# Shaping an antibody against nitrogen regulatory protein P-II 1

A glutamine near the end of a helix, touched by both antibody chains, marks this site on nitrogen regulatory protein P-II 1 from Aeriscardovia aeriphila. Around it lie small alanines, a short loop and several acidic side chains.

Target sequence: MKIVTAVIKPECLDACKTALAQAGVRGMTLTSVSGFGQEVGHSEVYRGARYNSDLITRVRIDVVSADEDADTLVNVLVEAAKTGNDGDGFIWVAPLDRVVRINTGDENEAAL

Starting antibody Fv: VH: EVQLVESGGGLVKPGGSLKLSCTASGFKISKYVMSWVRQTPEKRLEWVAFIPAIGGEKYYPDTVKGRFTISRDNAENTLYLQMSSLKSEDTAIYYCARQGFLTLEYWGLGTTLTVSS VL: DIQMTQSPSSLSASLGGRVTITCKASQDISNYVAWYQHKPGKGPRLLIHYADKLQPGIPSRFSGSGSGRDYSFSISNLEPEDVATYYCLQAKNNRSFGAGTKLELK

Predicted complex (target, then binder):
């Protein structure tokens, strides 16, 4: 089992949800997150103002998948979230030891 | 290079059945959402079947639901469209297509189905 | 179901000219629009995706625009090879095509 995680621009969320659903994903977890990034065209040098202006809003998408499907989900997310500009985000894949569907008790691939 | 080759079209009487095939090369059919689209004699394009990449539900418009079944054989790298209870309005050129980012990115040349008495 | 109303049904234009084709969706489709060129004996060719993104290898004289429900496709500097039927496709919910626009040269 794998978890595929993407941190993306909020404006790409609908495209990512739509593309994942059409690829066959039935569920995902969405988390609002804040990140640190460099603003384009910085003209100020005061550190206090930079702390407040440098925090940026992003969306974290988590999808649990079978091992063999993780690469497909990465490709779907890259295509849906790519703008070509800075701050398009990152995707990573991590192993999961165990997945359980709460309402049925189904485990691992059966839980999906 | 991506290629899609449809086959199995022909002349069928109303109420008959036919199975179309689409052999893919240059990619693994198991990794992509795949579709069947038909062009009617009136030159309209109609999407008729959809199979997800990683599980999930196959989808059909109401016009063909219950009569058409999309499937694939990953070992043969081949997409299928099983058609039954065929009607004259099913007469069309049938294309298989590989889905890209919310598009139908690559298409075959099509195979012709004619349903007539 | 999302309907795509494509206009006009046919066009006649001169070499080197410019044409514009429109599609109106029955609801907001969030730029999930593609444009296709179709010639007899060939499969449809994807030209534009996501309303305005040109596919690799497609000449820059093809362009797309729009938002919400209203989308446009334009060809500038018309060439003889542009004689074809053009279709819009929405991919917001399922798939539906416009009725097509047949382009001819004067």
């Amino acid at each position: 089992m794998k978890i595929v995680t993407a941190v993306i621009k909020p404006e790409c969320l609908d495209a990512c949800k739509t593309a994942l659903a059409q690829a066959g994903v039935r569920g995902m977890t969405l988390t609002s997150v804040s990140g640190f990034g460099q603003e384009v065209g910085h003209s100020e040098v005061y550190r206090g103002a930079r702390y407040n202006s440098d925090l940026i809003t992003r969306v974290r998408i988590d999808v649990v998948s079978a091992d063999e499907d993780a690469d497909t989900l990465v490709n779907v997310l890259v295509e849906a979230a790519k703008t070509g500009n800075d701050g398009d985000g990152f995707i990573w894949v991590a192993p999961l030891d165990r997945v359980v569907r709460i309402n049925t008790g189904d485990e691992n691939e059966a839980a999906l | 290079e991506v290629q899609l080759v449809e086959s199995g079209g022909g002349l069928v009487k109303p109420g008959g059945s036919l199975k179309l095939s689409c052999t893919a090369s240059g990619f693994k059919i198991s990794k992509y959402v795949m579709s069947w689209v038909r062009q009617t004699p009136e030159k309209r394009l109609e999407w008729v079947a959809f199979i997800p990449a990683i599980g999930g539900e196959k989808y059909y418009p109401d016009t063909v639901k219950g009569r058409f079944t999309i499937s694939r054989d990953n070992a043969e790298n081949t997409l299928y469209l099983q058609m039954s209870s065929l009607k004259s309005e099913d007469t069309a050129i049938y294309y298989c297509a590989r889905q890209g980012f919310l598009t139908l990115e690559y298409w075959g040349l099509g195979t012709t189905l004619t349903v007539s008495s | 179901d999302i309907q795509m109303t494509q206009s006009p049904s046919s066009l006649s234009a001169s070499l080197g000219g410019r044409v514009t084709i429109t599609c109106k969706a029955s609801q907001d489709i969030s730029n999930y629009v593609a444009w296709y060129q179709h010639k007899p004996g060939k499969g449809p060719r994807l030209l534009i995706h996501y309303a305005d993104k040109l596919q690799p290898g497609i000449p820059s004289r093809f362009s797309g625009s729009g938002s919400g429900r209203d989308y446009s496709f334009s060809i500038s500097n018309l060439e003889p090879e542009d004689v074809a039927t053009y279709y819009c496709l929405q991919a917001k919910n399922n798939r539906s095509f416009g009725a097509g626009t047949k382009l001819e040269l004067k």

All structures and binding effects described here are computed, not measured. Numbering runs sequentially along each chain rather than by an antibody scheme. Binder residues carry VH or VL, and all others belong to the target.

At the start, that glutamine, Gln22, hydrogen-bonds to VL Arg95 and the backbone of VL Ala91. VH Ile54 nestles among Gly24, Val25, Asp69, Thr72 and Leu73, while VH Phe101, VH Leu102 and VL Tyr32 cover the helical surface around Ala15, Thr18 and Ala19. Each step mutates the working design, the best so far.

## Step 1

What follows from VH V33I/I54L/E57Y with VL R95H?

A large predicted loss, so the starting design stays. The mutations alter VH Val33 against Ala23, the well-packed VH Ile54 and VL Arg95 at Gln22. The variant cannot be placed reliably on the target, leaving its contacts and the cause unknown.

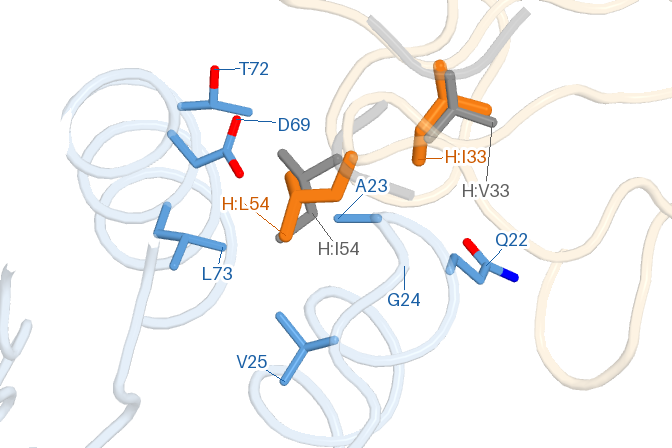
VH V33I/I54L near Ala23, Gly24, Thr72 and Leu73, with old side chains gray, new ones orange and target residues blue. Only one of the repeated predictions is pictured each time, with dashes for its possible hydrogen bonds; the text counts only contacts that most of the models share.

## Step 2

How does VH V33P/G55Y/E57I/G100S fare?

It is a far poorer predicted binder and is dropped. VH Val33 rests on Ala23 beforehand, and VH Gly55 grazes Ala23 and Gly24. No dependable pose emerges afterward. Replacing glycines and adding a proline may restrict the shapes the loops can adopt.

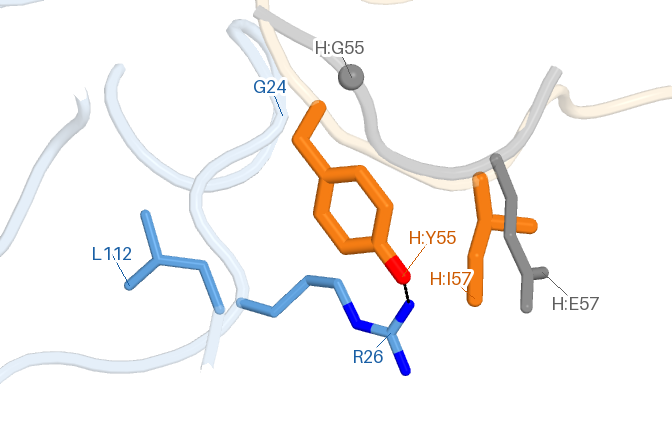
VH G55Y/E57I with Gly24, Arg26 and Leu112.

## Step 3

Does VH F50M/F101L help or hurt?

It is expected to hurt badly and is not kept. The original rings meet Gln22 (VH Phe50) and Ala15, Glu79 and Ala80 (VH Phe101). Flat aromatic faces may cover these surfaces better, but the variant's position is too uncertain to confirm this.

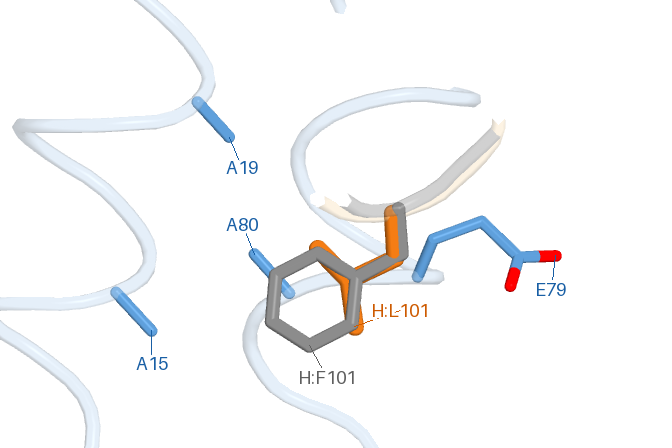
VH F101L with Ala15, Ala19, Glu79 and Ala80.

## Step 4

What does VH S30R with VL N31K/N93E do?

It is predicted to boost binding and becomes the working design. VH Ser30 has no steady contact, whereas the longer, positive arginine forms a salt bridge with Asp69. VH Lys31 loses its hydrogen bond to the Glu68 backbone. The bridge is a plausible cause, since neither VL position engages the target, but it is not tested alone.

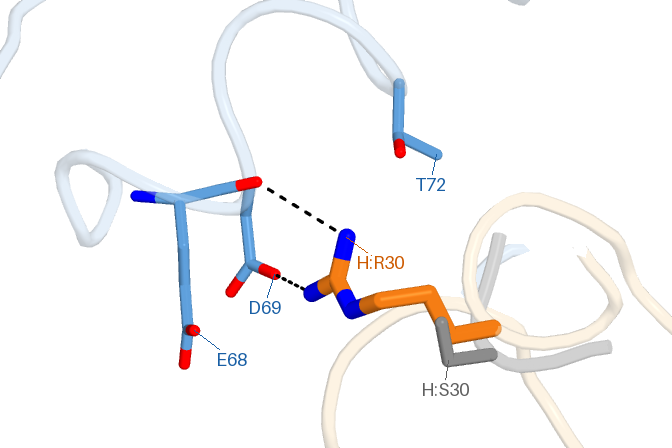
VH S30R with Glu68, Asp69 and Thr72.

## Step 5

What is the effect of VH I54V/G56L with VL Y32F?

Predicted binding is about unchanged, and the working design stays. VH Val54 keeps the backbone hydrogen bond to Ala23 but no longer packs against Thr72. Lacking a hydroxyl, VL Phe32 gives up hydrogen bonds to Asp14 and Ala15 while still lying against them. A new salt bridge from VH Glu57 to Arg26 may help compensate.

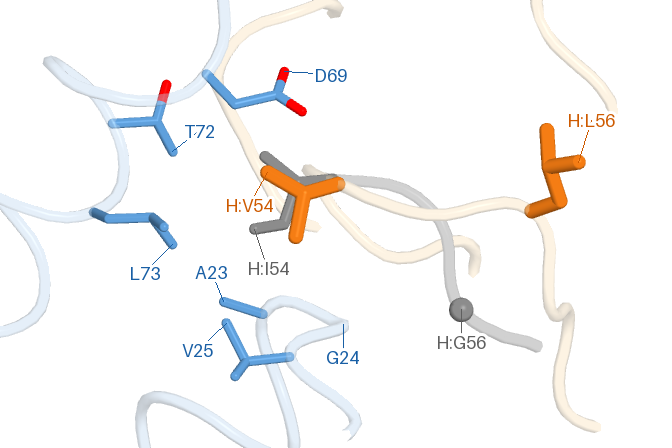
VH I54V/G56L with Ala23, Gly24, Thr72 and Leu73.

## Step 6

Where does VH P52L/A53H with VL A91S/R95E lead?

The predicted effect is strongly negative, so nothing carries forward. Beforehand, VH Ala53 bonds to the Ala23 backbone and both VL positions hydrogen-bond to Gln22. Larger side chains might crowd the close approach to Ala23, though there is no trustworthy pose to check.

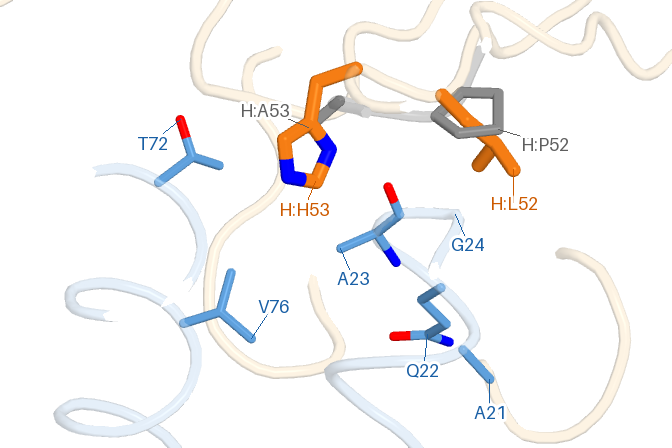
VH P52L/A53H with Gln22, Ala23, Gly24 and Thr72.

## Step 7

How does VH K31Y/I54T/G55Q with VL A91F compare?

It is predicted to diminish binding sharply and is discarded. Threonine puts a polar group where VH Ile54 meets Val25 and Leu73, and phenylalanine adds a ring near Gln22. Either could be costly, but the new contacts cannot be assigned.

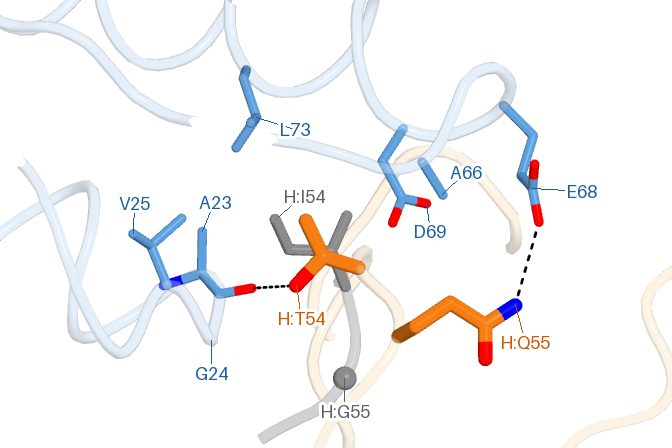
VH I54T/G55Q with Gly24, Val25, Asp69 and Leu73.

## Step 8

What comes of VH K31H/P52R/F101Y with VL R95Y?

A predicted loss, leaving the working design in place. VH His31 gains a hydrogen bond to Thr72, and VH Arg52 bonds to the backbone of Ala21 and Gln22. However, VL Tyr95 loses hold of Gln22, VH Tyr101 keeps its packing but drops a backbone bond to Glu79, and VL Tyr32 leaves Ala15. The new bonds apparently do not repay the lost contacts.

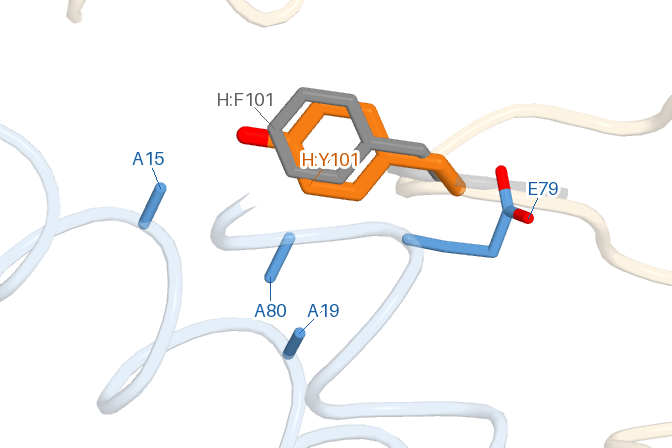
VH F101Y with Ala15, Ala19, Glu79 and Ala80.

## Step 9

Does VH P52T with VL V33L help or hurt?

It is expected to help, and both mutations are kept. VH Pro52 only skims the target, while threonine settles against Ala23 and Gly24. VH Lys31 also gains a salt bridge to Asp71 and a backbone hydrogen bond to Thr72. Replacing the rigid proline may let the loop seat better, although VL Leu33 could contribute without touching the target.

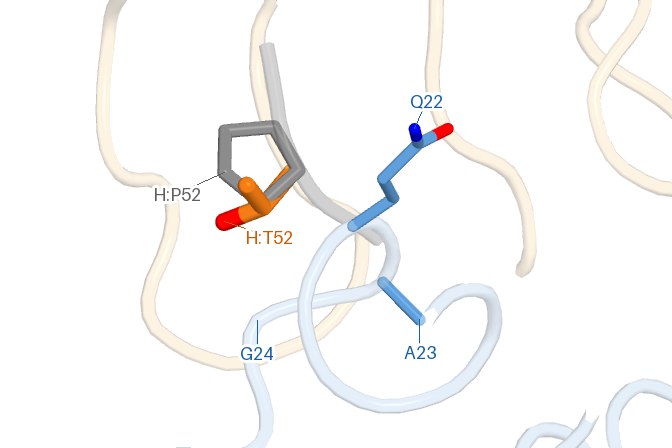
VH P52T with Gln22, Ala23 and Gly24.

## Step 10

What happens with VH F101M and VL Y32I?

The predicted effect is roughly neutral, and neither is adopted. VH Met101 exchanges the ring's packing for a backbone hydrogen bond to Glu79. VL Ile32 loses the tyrosine's hydrogen bonds and retains only packing against Thr18. VH Leu102 and VL Tyr50 now cover Ala15, which may offset these losses.

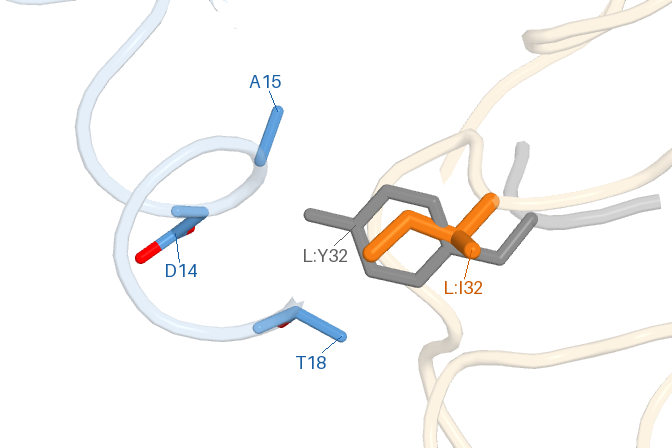
VL Y32I with Asp14, Ala15 and Thr18.

## Step 11

How does VH F50L/T52D/L102F perform?

This is a much poorer predicted binder and is set aside. VH Asp52 adds a salt bridge to Arg26, and VH Phe102 extends its packing to Ala15. Meanwhile, VH Leu50 loses a faint contact with Gln22, VH Phe101 leaves Ala19 and VL Tyr32 leaves Thr18. The new ring may displace its neighbours, but the contacts do not explain so large a drop.

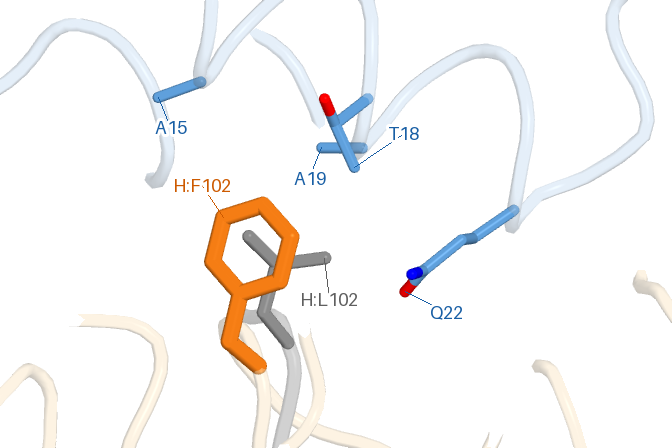
VH L102F with Ala15, Thr18, Ala19 and Gln22.

## Step 12

What does VH R30Y/T52I/F101R with VL R95M bring?

It brings a large predicted loss and is rejected. The arginines that bond to Asp69 and Gln22 are removed, and a charge replaces the ring over Ala15, Ala19 and Ala80. Each is a possible liability, but no reliable complex is available to distinguish them.

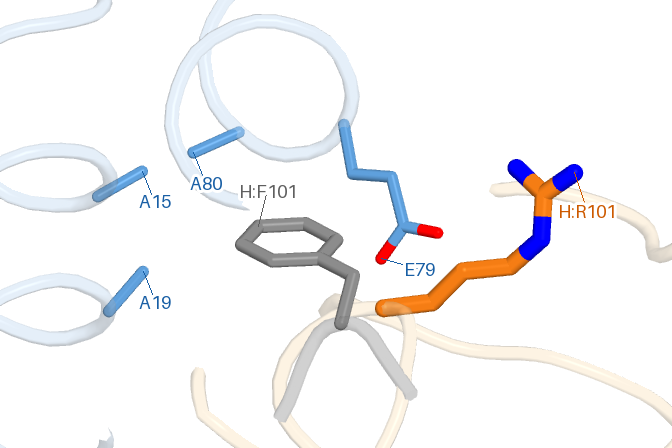
VH F101R with Ala15, Ala19, Glu79 and Ala80.

## Step 13

What follows from VH I29V/T103S/E105L with VL A91I?

A predicted gain, making this the working design. VL Ile91 keeps alanine's backbone hydrogen bond to Gln22, and the mutated VH positions have no steady contact before or after. VL Tyr32 gains a hydrogen bond to Thr18, while Gln22 loses its bond to VL Arg95 and its packing with VH Leu102. These contacts do not clearly explain the result. Removing the negative VH Glu105 may suit an acidic site.

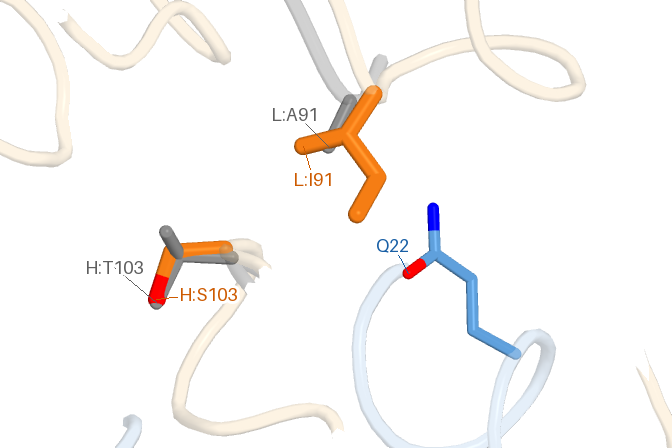
VL A91I and VH T103S with Gln22.

## Step 14

How does VH R30K/Y32R/Y59W turn out?

It is expected to hurt severely, so the working design stands. Of the original residues, only VH Arg30 has a firm contact, its bridge to Asp69, while VH Tyr32 brushes Asn75. Lysine preserves the charge with less reach, but without a credible pose the bridge's fate is unknown.

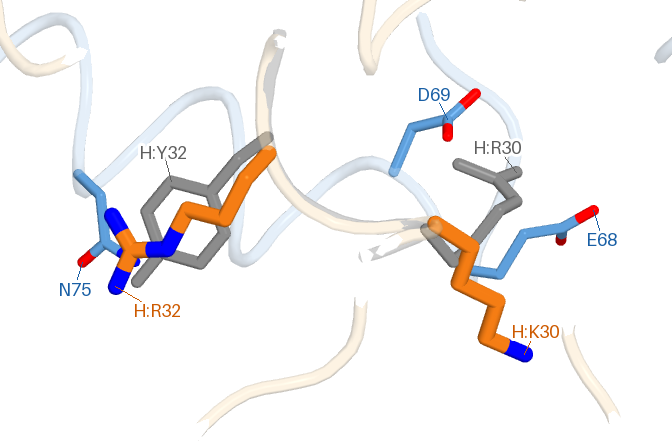
VH R30K/Y32R with Glu68, Asp69 and Asn75, the variant overlaid on the earlier design's pose.

## Step 15

What is the effect of VH R30Y/K31T/T52F/F101H?

The predicted effect is heavily negative, and the variant is dropped. It removes the positive partners of Asp69 and Asp71, enlarges the residue against Ala23 and Gly24, and makes the ring over Ala15 more polar. Its placement is unresolved, so these remain only possible causes.

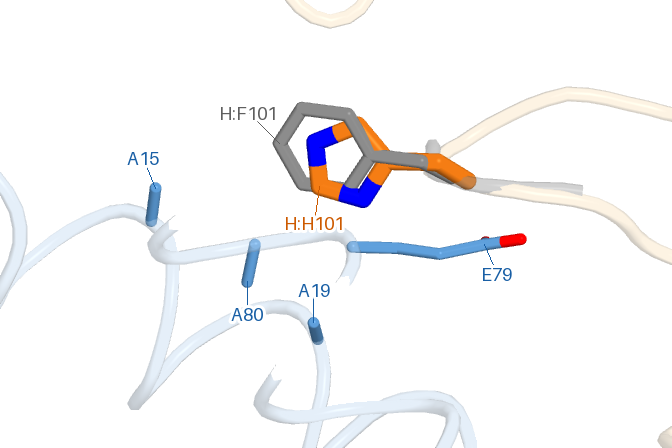
VH F101H with Ala15, Ala19, Glu79 and Ala80.

## Step 16

What does VH F101L/L102S do?

The pair is predicted to diminish binding greatly and is not retained. VH Leu101 reaches only Glu79, uncovering Ala15, Ala19 and Ala80, and VH Ser102 lets go of Thr18 and Ala19. VL Tyr32 also loses its bonds to the target backbone. The alanine-rich surface appears to need more nonpolar cover than this pair provides.

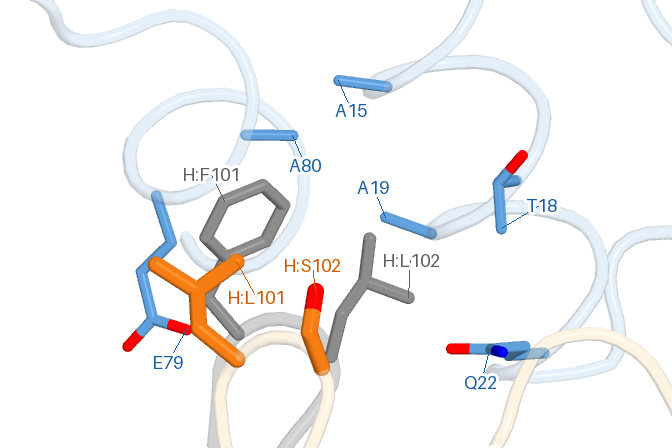
VH F101L/L102S with Ala15, Thr18, Ala19, Glu79 and Ala80.

## Step 17

Where does VH R30K/Y32M/V33T/F101V lead?

To a large predicted loss, so none is kept. The antibody adopts a different pose: VH Val101 lies against Asp69, Thr72 and Leu73 instead of the alanines, VH Met32 meets Arg26, and VH Lys30 makes no bridge. Weakening several anchors together may disfavor the original arrangement.

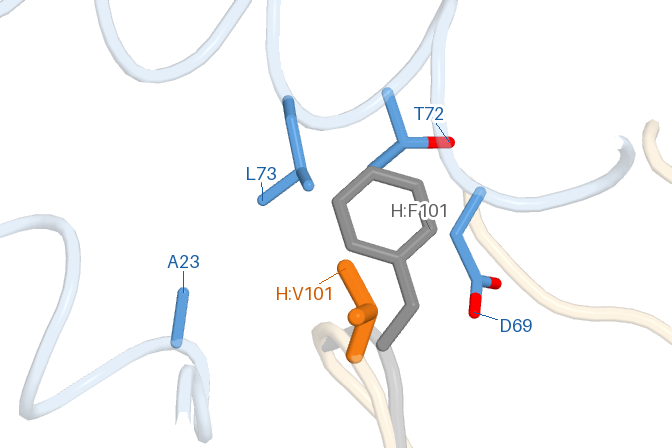
VH F101V with Ala23, Asp69, Thr72 and Leu73, the old binder overlaid on the new pose.

## Step 18

How does VH A53V/I54M/L102Y fare?

It is a far poorer predicted binder, and the working design stays. VH Val53 and VH Met54 keep their backbone bonds to Ala23 and add packing, while VH Tyr102 hydrogen-bonds to the backbone of Ala15 and Ala19. Yet VH Phe101 loses those same alanines. As in step 11, a ring at VH 102 may compete with its neighbour, though neither step isolates it.

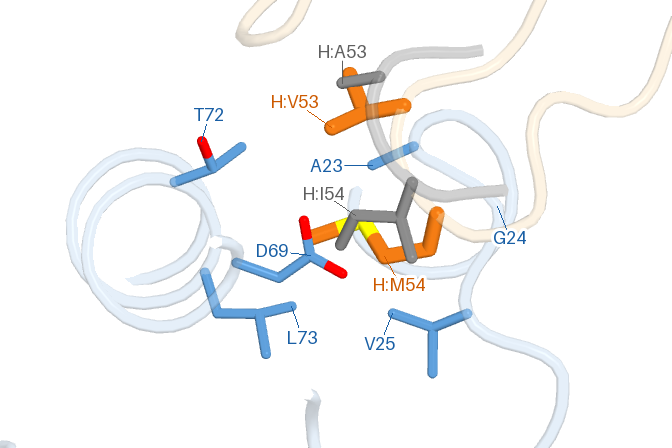
VH A53V/I54M with Ala23, Gly24, Val25, Thr72 and Leu73.

## The resulting design

The best design comes from step 13 and carries VH I29V/S30R/P52T/T103S/E105L with VL N31K/V33L/A91I/N93E. It is a far better predicted binder than the start, with moderate confidence in its modelled interface.

Final sequences: VH: EVQLVESGGGLVKPGGSLKLSCTASGFKVRKYVMSWVRQTPEKRLEWVAFITAIGGEKYYPDTVKGRFTISRDNAENTLYLQMSSLKSEDTAIYYCARQGFLSLLYWGLGTTLTVSS VL: DIQMTQSPSSLSASLGGRVTITCKASQDISKYLAWYQHKPGKGPRLLIHYADKLQPGIPSRFSGSGSGRDYSFSISNLEPEDVATYYCLQIKENRSFGAGTKLELK

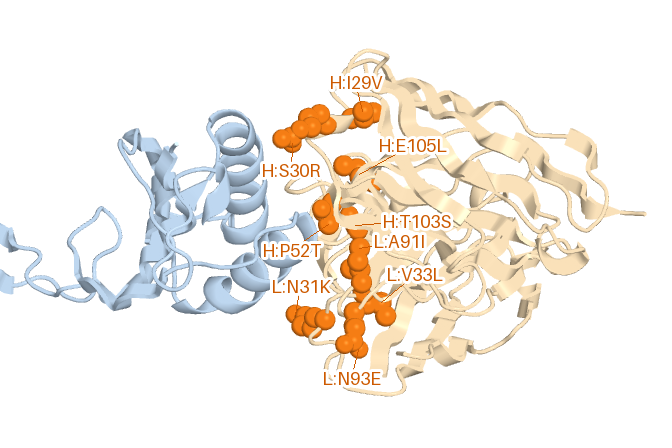
The whole final complex, with the target pale blue, the binder pale orange and side chains that differ from the start as orange spheres.

## What this target wants

The predictions favor nonpolar cover over Ala15, Ala19 and Ala80, supplied by VH Phe101 and VH Leu102. Nearby, VL Tyr32 hydrogen-bonds to Asp14, Ala15 and Thr18. There is some latitude: methionine at VH 101 and phenylalanine or isoleucine at VL 32 appear in neutral variants.

Around Ala23 and Gly24, they favor a compact threonine at VH 52, backbone hydrogen bonds from VH 53 and 54, and isoleucine or valine at VH 54. Gln22 takes hydrogen bonds from VH Gln99 and the VL Ile91 backbone. Complementary charges complete the interface: VH Arg30 with Asp69, VH Lys31 with Asp71, and VH Glu57 with Arg26.

The predictions argue against rings at VH 102, small or polar residues at VH 101 and 102, bulk at VH 52 and 53, and replacing VH Arg30. Every variant replacing VL Arg95 also loses ground, although the best design lacks its bond to Gln22. Because the mutations come in groups, these are patterns rather than isolated effects. Overall, the predictions favor adding contacts that leave the existing nonpolar packing in place.